Shaping an antibody Fv against an actinobacterial cyclase

A phenylalanine marked the centre of this binding site, on a strand that ran beside a helical stretch and was joined to it by a loop of mostly small residues. The target was a cyclase from Actinomycetota, possibly just one domain of it, and the binder was an antibody Fv. All structures and outcomes here came from computational prediction, and none was confirmed by experiment.

Target sequence: MSTLLAIRHNVADFSVWRVSYDRAATIRATHGCTADSVFRSAEYPNDVFVTHEFPSHAQASAFVADPQLHKLMEVAGVASAPRFEIFDRA

Starting design: VH: EVQLVQSGAEVKKPGESLKISCKGSGYTFTVFRLGWVRQMPGKGLEWMGIIYVGNSEIRYSPSFQGQVTISADKSISTAYLQWSSLKASDTAMYYCAREIIVSESFDFWGQGTLVTVSS VL: DIVMTQSPDSLAVSLGERATINCKSSQSLRYGSNIIYKLAWYQQKPGQPPKLLIYWASIKFSGVPDRFSGSGSGTDFTLTISSLQAEDVAVYYCQQGPNEIITFGQGTKVEIK

Structure prediction before any mutation:
Amino acid sequence: MSTLLAIRHNVADFSVWRVSYDRAATIRATHGCTADSVFRSAEYPNDVFVTHEFPSHAQASAFVADPQLHKLMEVAGVASAPRFEIFDRA
Amino acid sequence: EVQLVQSGAEVKKPGESLKISCKGSGYTFTVFRLGWVRQMPGKGLEWMGIIYVGNSEIRYSPSFQGQVTISADKSISTAYLQWSSLKASDTAMYYCAREIIVSESFDFWGQGTLVTVSS
Amino acid sequence: DIVMTQSPDSLAVSLGERATINCKSSQSLRYGSNIIYKLAWYQQKPGQPPKLLIYWASIKFSGVPDRFSGSGSGTDFTLTISSLQAEDVAVYYCQQGPNEIITFGQGTKVEIK
């Protein structure tokens, strides 16, 4: 059983944000993230869509609520409030 | 370490113009939004508007649209709130506050600028 | 145009006792899944600017004492001070902050009984 966390937000500068995103691998691993992917809108390349896989809904929820994640996103150049959605594998 | 330092108190007459400032330090000024909040004497907090310094996107509260101008000069890490013609009802404390885009909350606030408008 | 209504307008609580402040929004503050409600709480002491206490309804800002907690969902939110201290005498404000318009509640004054 696995859980998908979908994250959508704008970034000010993708190259700058990507460096911070890659550095956040430790926080993802701490919460048990097993896979991640980054997508850019074809029309608006600074509109990013990110997926993370977790073994459980509880782990995905704990990741979203982690203040360390929020601090990293603050300095990464996130340019809109992130939208988080959690889906369980059917 | 993070500081927002506002310009000093102002005593003005109705009809005069005014521009007050908020200088940020200890952080990357262009990564955050800066909001302006009014507090009339003995009253609560009122959001006036916000600027995303990195791209100069500005949003105003409907109550303040057309009443004030928000701007910034990122080369000196400074945001501004400006009136073209003050009214006595503009007498208030004015705060600038840094908004965390992720949470849409204000984590650091300036010390406030008291504006008094009277004859 | 989301209206934020706090209750009570003022509250007197004995030292060490629980203080509870309510905030009601005219519309749901849910953002995305049910784990995020865009509601913040601030403390303002006389002569000082506000300070952030809680964001996303329940997440404590860095450095905020453990006695402060936030809860609630949808339209109904609560700030709790589990054991009131003398330094907690202040006016408390809730704030909603969706991408468009930010509004504050009218404030709740907390005093020592």
């Amino acid at each position: 059983m696995s859980t998908l966390l979908a994250i959508r937000h704008n970034v000010a500068d993708f190259s700058v944000w990507r460096v911070s995103y890659d550095r956040a691998a430790t926080i993802r691993a701490t919460h048990g993230c097993t896979a991640d992917s980054v997508f850019r809108s074809a029309e608006y390349p600074n509109d990013v869509f990110v997926t993370h896989e977790f073994p459980s809904h509880a782990q995905a929820s704990a990741f979203v609520a982690d203040p360390q994640l929020h601090k990293l996103m603050e300095v990464a150049g996130v340019a809109s409030a992130p939208r988080f959605e959690i889906f369980d594998r059917a | 370490e993070v500081q927002l330092v506002q310009s000093g108190a102002e005593v003005k007459k109705p009809g005069e113009s005014l521009k007050i400032s908020c200088k940020g330090s200890g952080y990357t000024f262009t990564v955050f939004r800066l909001g302006w909040v009014r507090q009339m004497p003995g009253k609560g907090l009122e959001w006036m508007g916000i600027i995303y310094v990195g791209n100069s996107e500005i949003r105003y509260s409907p109550s303040f649209q057309g009443q004030v101008t928000i701007s910034a000069d990122k080369s000196i890490s400074t945001a501004y709130l400006q009136w073209s013609s003050l009214k006595a009802s503009d007498t208030a404390m004015y705060y600038c506050a840094r908004e965390i885009i992720v949470s849409e909350s204000f984590d650091f606030w300036g010390q406030g600028t008291l504006v008094t408008v009277s004859s | 145009d989301i209206v934020m209504t706090q209750s009570p307008d003022s509250l007197a609580v004995s030292l060490g006792e629980r203080a509870t402040i309510n905030c009601k929004s005219s519309q749901s503050l849910r953002y995305g899944s049910n784990i995020i409600y865009k509601l913040a709480w601030y403390q303002q002491k006389p002569g000082q600017p506000p300070k952030l206490l809680i964001y996303w309804a329940s997440i404590k800002f860095s450095g905020v004492p453990d006695r402060f907690s936030g809860s609630g969902s949808g339209t109904d939110f609560t700030l709790t001070i589990s054991s009131l201290q003398a330094e907690d005498v202040a006016v408390y404000y809730c704030q909603q902050g969706p991408n468009e318009i930010i509004t504050f509640g009218q404030g709740t004054k907390v005093e020592i009984k």

Numbering runs sequentially along each chain and follows no antibody scheme. Binder residues carry H: for the heavy chain or L: for the light chain, and residues without a prefix, such as the histidine H70, belong to the target.

In the starting model, the heavy chain covered E74 on a helix and the loop from A79 to P82. CDR-L1 followed the strand from R83 to I86, including the central phenylalanine, F84, while CDR-L2 lay against A65, H70 and F84. Each variant was made from the best design so far, called the working design, and compared with it.

The first variant, H:V102Y, greatly reduced predicted binding. The valine in CDR-H3 had nestled among H70, M73, E74 and P82, a good setting for a compact nonpolar group. With tyrosine the complex could not be modelled reliably, so there were no new contacts to interpret. The ring may have been unable to use the valine's niche in this arrangement, and valine stayed.

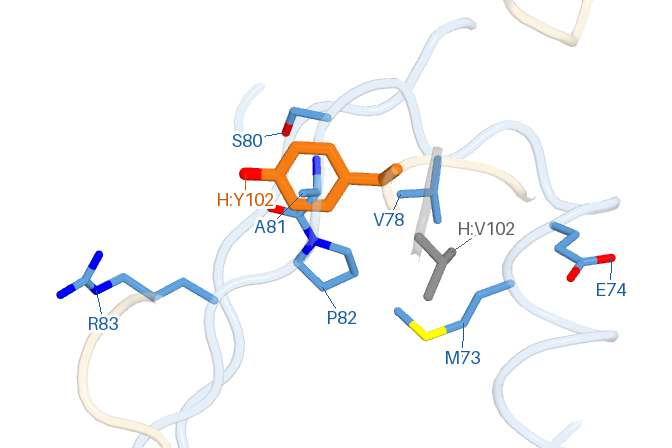
H:V102Y overlaid on the earlier pose near M73, E74 and P82, with the old side chain in gray, the new one in orange and target residues in blue. Dashes in these pictures mark polar contacts in a single prediction; some don't hold up in repeat predictions, and the text doesn't count them.

With L:W56F, predicted affinity fell. The CDR-L2 tryptophan had spanned H70 and F84, whereas the smaller phenylalanine reached only H70. CDR-L1 also lost hydrogen bonds from L:Y31 to the A81 backbone and from L:S33 to the F84 backbone, although L:K38 gained one to the P82 backbone. The broad indole probably helped to seat the light chain across helix and strand, and it was retained.

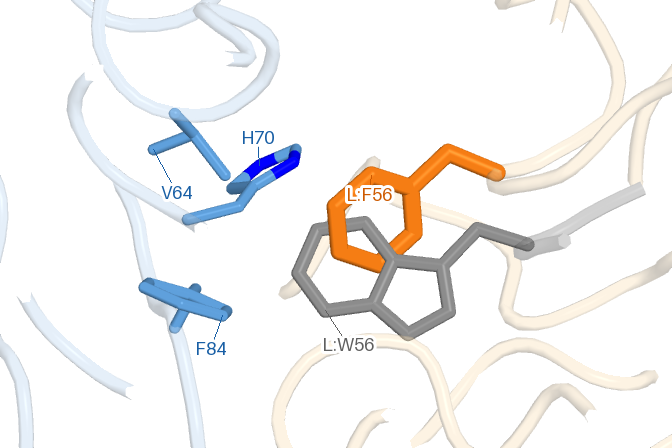
L:W56F with target residues V64, H70 and F84.

H:V31L improved predicted binding. This CDR-H1 position lay at the rim, where valine had only grazed E74 and G77, and leucine made similarly faint contact with A12 and G77. Its longer reach may have suited the edge of the site, but the contacts did not really explain the gain. The mutation entered the working design.

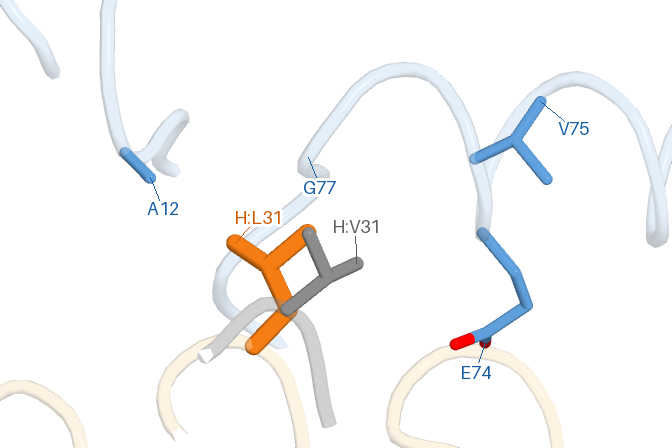
H:V31L with A12, E74, V75 and G77 of the target.

Predicted affinity fell sharply with H:I101M. The isoleucine in CDR-H3 had rested against A79 and S80 while its backbone hydrogen-bonded to E74. Methionine kept the loop contacts but lost that bond, and neighbouring H:V102 came away from E74 and V78. Isoleucine branches next to the backbone and restricts its shape, so the more flexible methionine may have held CDR-H3 less well. The variant was dropped.

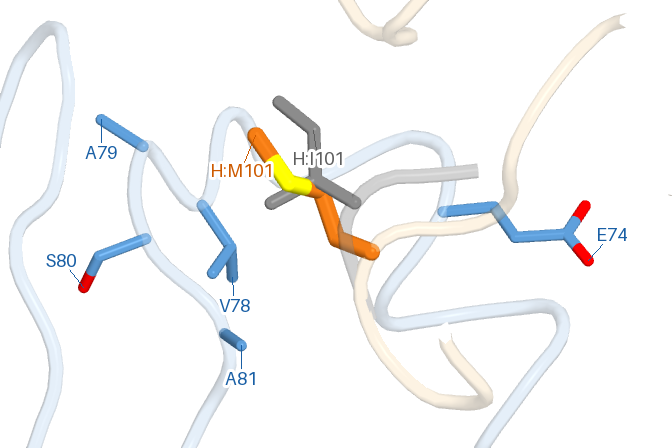
H:I101M beside E74 and the target loop from V78 to A81.

The pair H:Y52V/H:I100K reduced predicted binding. The CDR-H2 tyrosine had leaned on A79, and the shorter valine found no lasting contact. In CDR-H3, lysine lay against E74 as isoleucine had, but formed no salt bridge despite the opposite charges. H:S103 gained a backbone hydrogen bond to E74, while H:V102 lost touch with H70. The cost could not be assigned to either mutation, and neither was kept.

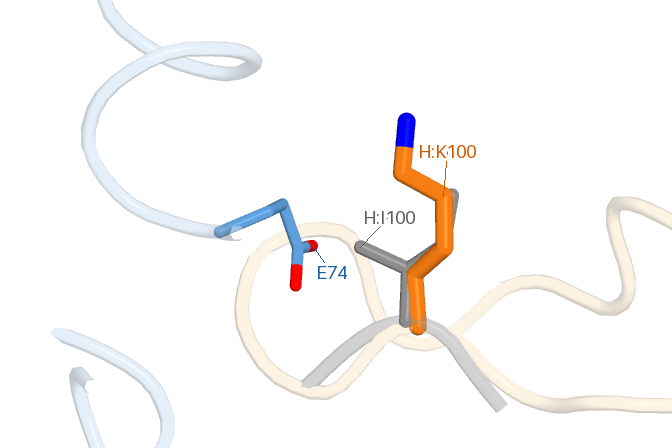
H:I100K next to the target's E74.

L:G32Q/L:W56R brought a large fall in predicted affinity. The CDR-L1 glycine had skimmed R83, F84 and E85, and the tryptophan had covered H70 and F84. No dependable model of the new complex emerged. Arginine would have put a flexible, charged group between aromatic rings, and glutamine might have constrained the loop, so either could have been responsible. The working design stood.

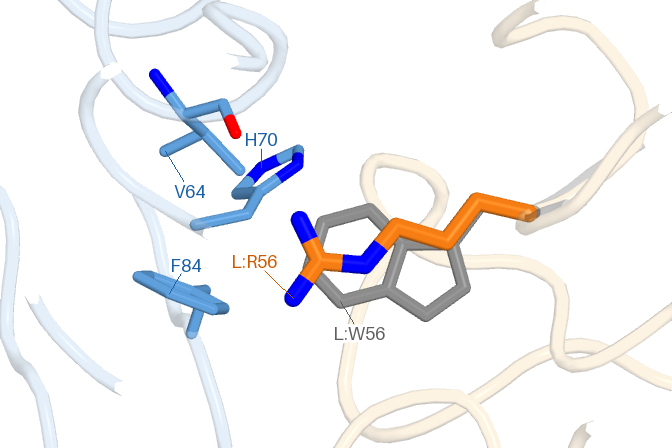
L:W56R superimposed on the earlier pose, with V64, H70 and F84.

For H:R33N/L:I36L, predicted binding was much reduced. The CDR-H1 arginine had been at the fringe of A79 and S80, and the CDR-L1 isoleucine had sat against V64 and F84. The variant's placement was too uncertain to show what replaced these contacts. Leucine preserves size and nonpolar character while moving the branch point, but its effect could not be separated from the loss of arginine. Both mutations were discarded.

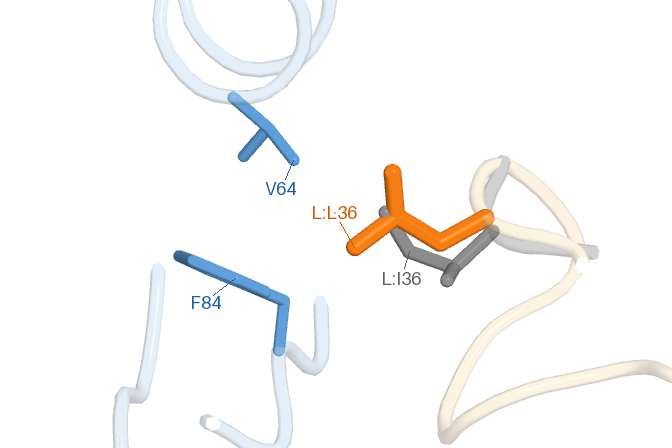
L:I36L placed on the earlier pose, near V64 and F84.

Predicted affinity fell with L:I35F. This CDR-L1 isoleucine had fitted against S61, V64 and I86, where helix and strand came together. Phenylalanine made no consistent contact with the target. L:Y31 gained contact with P82 and L:W56 with V64, but H:V102 lost E74. Since both side chains are hydrophobic, shape was the likelier problem, with a flat ring failing to follow a surface that suited a branched chain. Isoleucine remained.

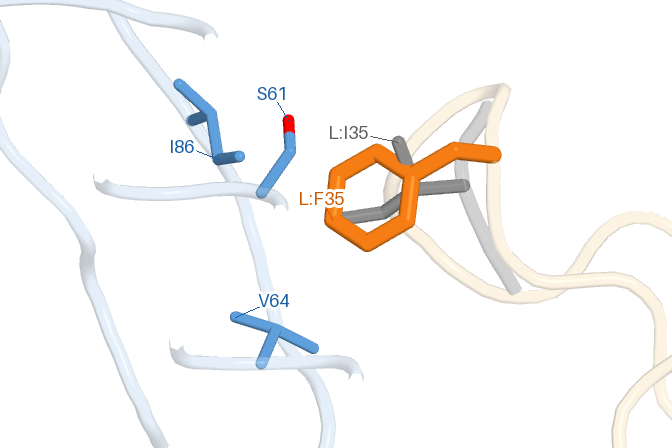
L:I35F with target residues S61, V64 and I86.

L:S33P/L:I35S reduced predicted binding by a wide margin. The serine at L:33 had used its backbone to hydrogen-bond with the F84 backbone and with E85, while L:I35 had supplied nonpolar contact nearby. The variant could not be positioned with any certainty. Proline lacks a backbone NH, and a small polar serine cannot cover V64 and I86 as isoleucine did, so both mutations plausibly contributed. Neither went forward.

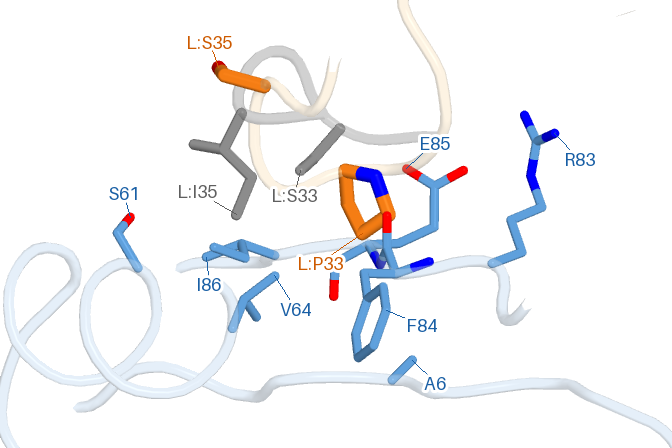
L:S33P/L:I35S overlaid on the earlier pose, with V64 and the strand from R83 to I86.

L:I36Y also reduced predicted binding. Tyrosine kept the isoleucine's contacts with V64 and F84 and added a hydrogen bond to the P82 backbone, and L:W56 gained contact with V64. However, L:Y31 lost R83 and its bond to A81, and L:S33 lost its backbone pairing with F84. The ring seemed to make room for itself at the expense of the rest of CDR-L1, and it was not adopted.

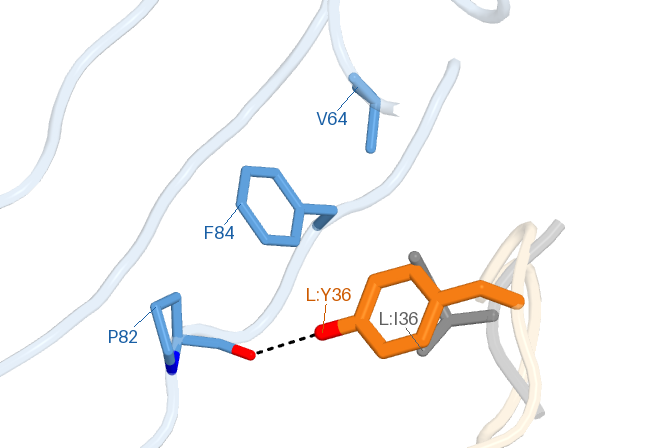
L:I36Y with V64, P82 and F84 of the target.

With L:I36V, predicted affinity rose. Valine is one carbon smaller than isoleucine and only brushed V64 and F84, so added contact was not the explanation. Taken with the tyrosine result, this suggested a tight spot where less bulk let the loop settle more comfortably. L:I36V joined H:V31L in the working design.

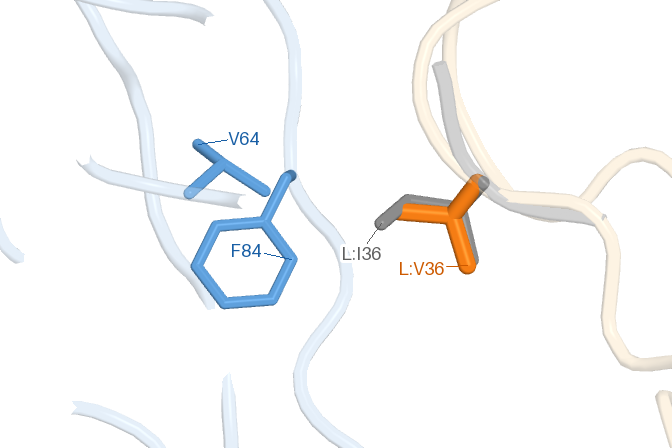
L:I36V beside the target's V64 and F84.

L:G32P made predicted affinity fall steeply. Glycine had lightly touched R83, F84 and E85, and proline stayed just within reach of R83 and E85. The larger changes were around it: L:Y31 lost A81 and R83, the backbone pairing with F84 passed from L:S33 to L:I35, and both L:I35 and L:V36 settled against the F84 residue. Glycine permits backbone angles that proline forbids, which probably explained the rearrangement. Glycine was kept.

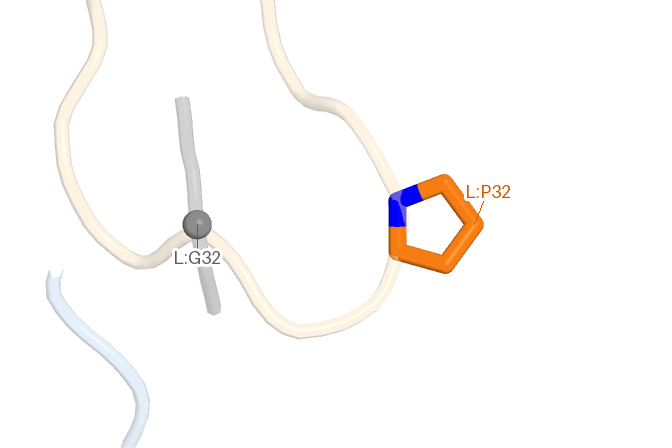
L:G32P with the previous binder overlaid on the new pose, and no target residue near enough to be drawn.

Predicted binding was greatly reduced by L:G32E/L:V36W. Glutamate formed a salt bridge with R83, which glycine had only skimmed, and tryptophan pressed against V64 and F84 more fully than valine. Yet L:Y31 lost R83 and H:Y52 lost A79, so attractive local contacts came with losses in both chains. The result was consistent with a need for glycine at L:32, for little bulk at L:36, or both. The pair was set aside.

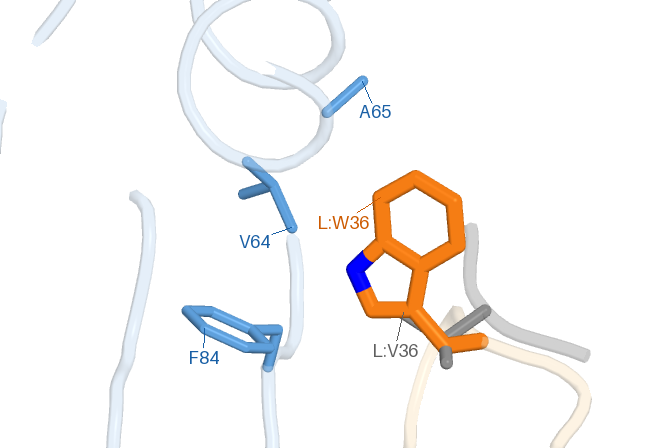
L:V36W with target residues V64, A65 and F84.

L:V36N/L:I59K likewise produced a large fall in predicted affinity. Valine had bordered V64 and F84, and the CDR-L2 isoleucine had rested on A65. No trustworthy arrangement was found for the variant. Each mutation put a polar or charged group against a nonpolar surface, which may have cost hydration without offering a partner, though their shares were unknown. The working design did not change.

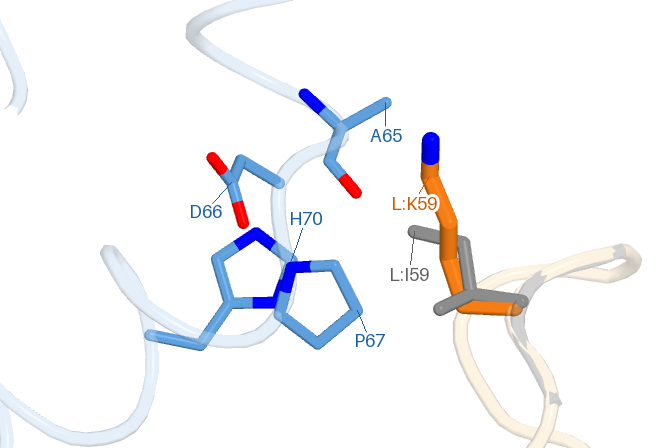
L:I59K superimposed on the earlier pose, near A65, D66, P67 and H70.

H:V102W/L:Y31E improved predicted binding. The valine had contacted H70, M73, E74, V78 and P82, with a backbone hydrogen bond to E74. Tryptophan instead lay along the loop from V78 to A81 and hydrogen-bonded to the V78 backbone. In CDR-L1, tyrosine had covered A81 to R83 and bonded to the A81 backbone, whereas glutamate made a hydrogen bond to R83 through its own backbone, with no salt bridge.

The binder shifted as a result. H:I101 moved from A79 and S80 to H70 and M73, taking over part of the valine's old niche, while H:I100 left E74 and L:S33 made a hydrogen bond to E85. Removing the tyrosine may have freed space near A81 for the tryptophan, which could also explain why a ring at H:102 fared poorly while L:Y31 was present. Neither mutation was tested alone, and they were carried forward together.

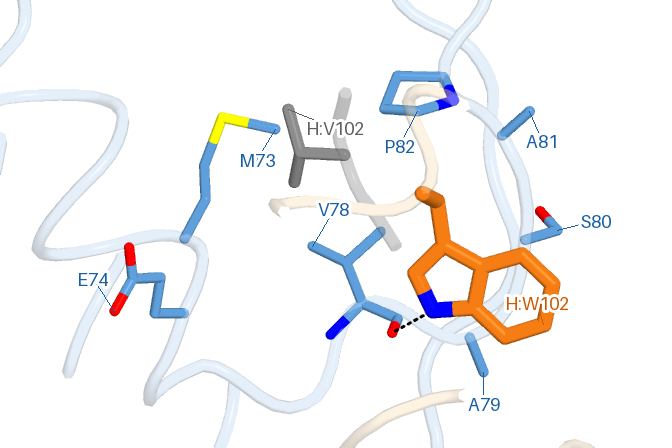
H:V102W with M73, E74 and the target loop from V78 to P82.

With H:I101T, predicted affinity fell a long way. Isoleucine now lay against H70 and M73, and threonine kept M73 but exchanged H70 for E74. Threonine is also branched next to the backbone, but it is shorter and polar. Together with the methionine result in the earlier pose, this suggested that both the shape and the nonpolar bulk of isoleucine mattered, and it stayed.

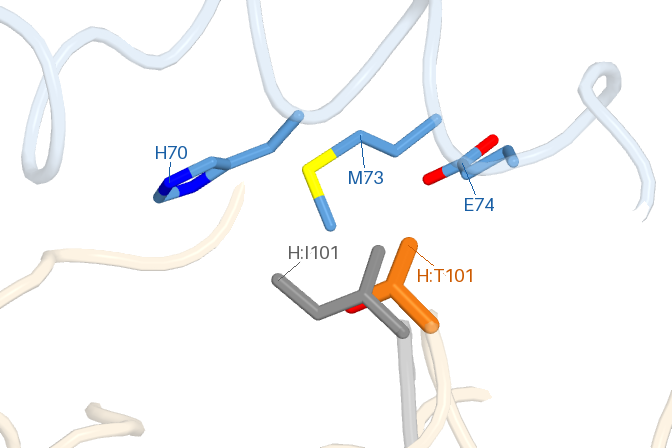
H:I101T with target residues H70, M73 and E74.

H:G54Y left predicted binding essentially unchanged. The CDR-H2 glycine had made no regular contact with the target, and tyrosine reached A12 in a loop at the rim. This peripheral contact apparently added little, and the mutation was not kept.

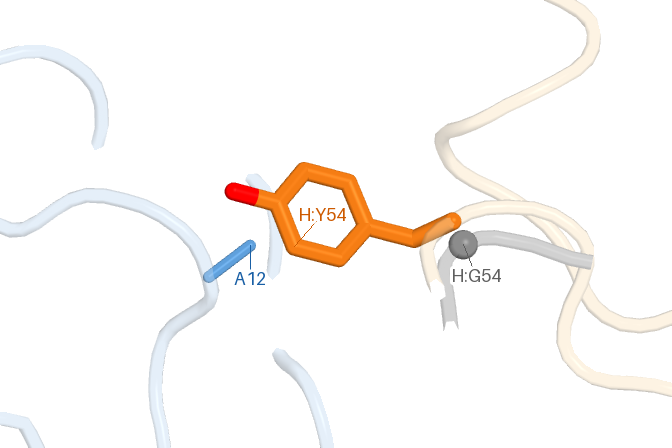
H:G54Y next to the target's A12.

The best design overall carried H:V31L/H:V102W/L:Y31E/L:I36V. Its predicted binding was greatly improved over the start, and its interface was modelled with confidence.

Final design: VH: EVQLVQSGAEVKKPGESLKISCKGSGYTFTLFRLGWVRQMPGKGLEWMGIIYVGNSEIRYSPSFQGQVTISADKSISTAYLQWSSLKASDTAMYYCAREIIWSESFDFWGQGTLVTVSS VL: DIVMTQSPDSLAVSLGERATINCKSSQSLREGSNIVYKLAWYQQKPGQPPKLLIYWASIKFSGVPDRFSGSGSGTDFTLTISSLQAEDVAVYYCQQGPNEIITFGQGTKVEIK

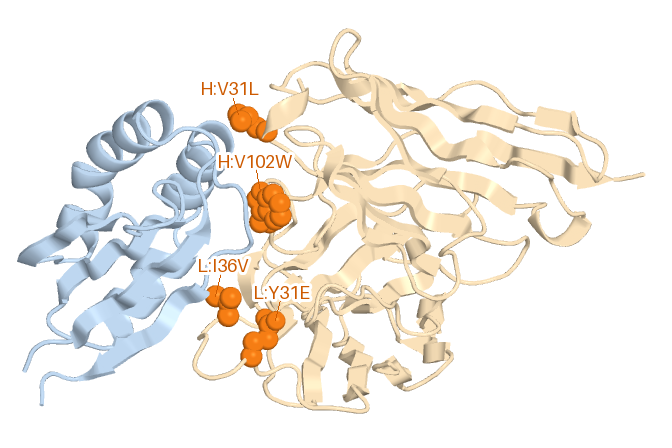
The whole final complex, with the target in pale blue, the binder in pale orange and side chains that differ from the start as orange spheres.

Against this target, the predictions favored nonpolar cover over V64, F84 and I86, together with backbone pairing along the strand. That meant a branched aliphatic side chain at L:35, whose backbone bonded to F84 in the final model, a small valine at L:36, and glycine at L:32. L:S33 and L:N34 added hydrogen bonds to E85 and the F84 backbone. Tryptophan was preferred at L:56 to span H70 and F84, supported by L:Y55 on H70 and L:I59 on A65 and H70.

On the heavy chain, the predictions favored isoleucine at H:101 against H70 and M73, and tryptophan at H:102 along the V78 to A81 loop when paired with L:E31. H:L31 ended up against V75 and H:Y52 against A79. E74 met H:F32 and formed a salt bridge with H:R98, although the like charge of H:D107 sat close by, and none of those positions was varied. The predictions disfavored proline in the middle of CDR-L1, rings at L:35 or L:36, and polar replacements on the nonpolar patches, though most of the last were tested only in pairs. A new hydrogen bond or salt bridge did not pay when it came with the loss of established contacts nearby.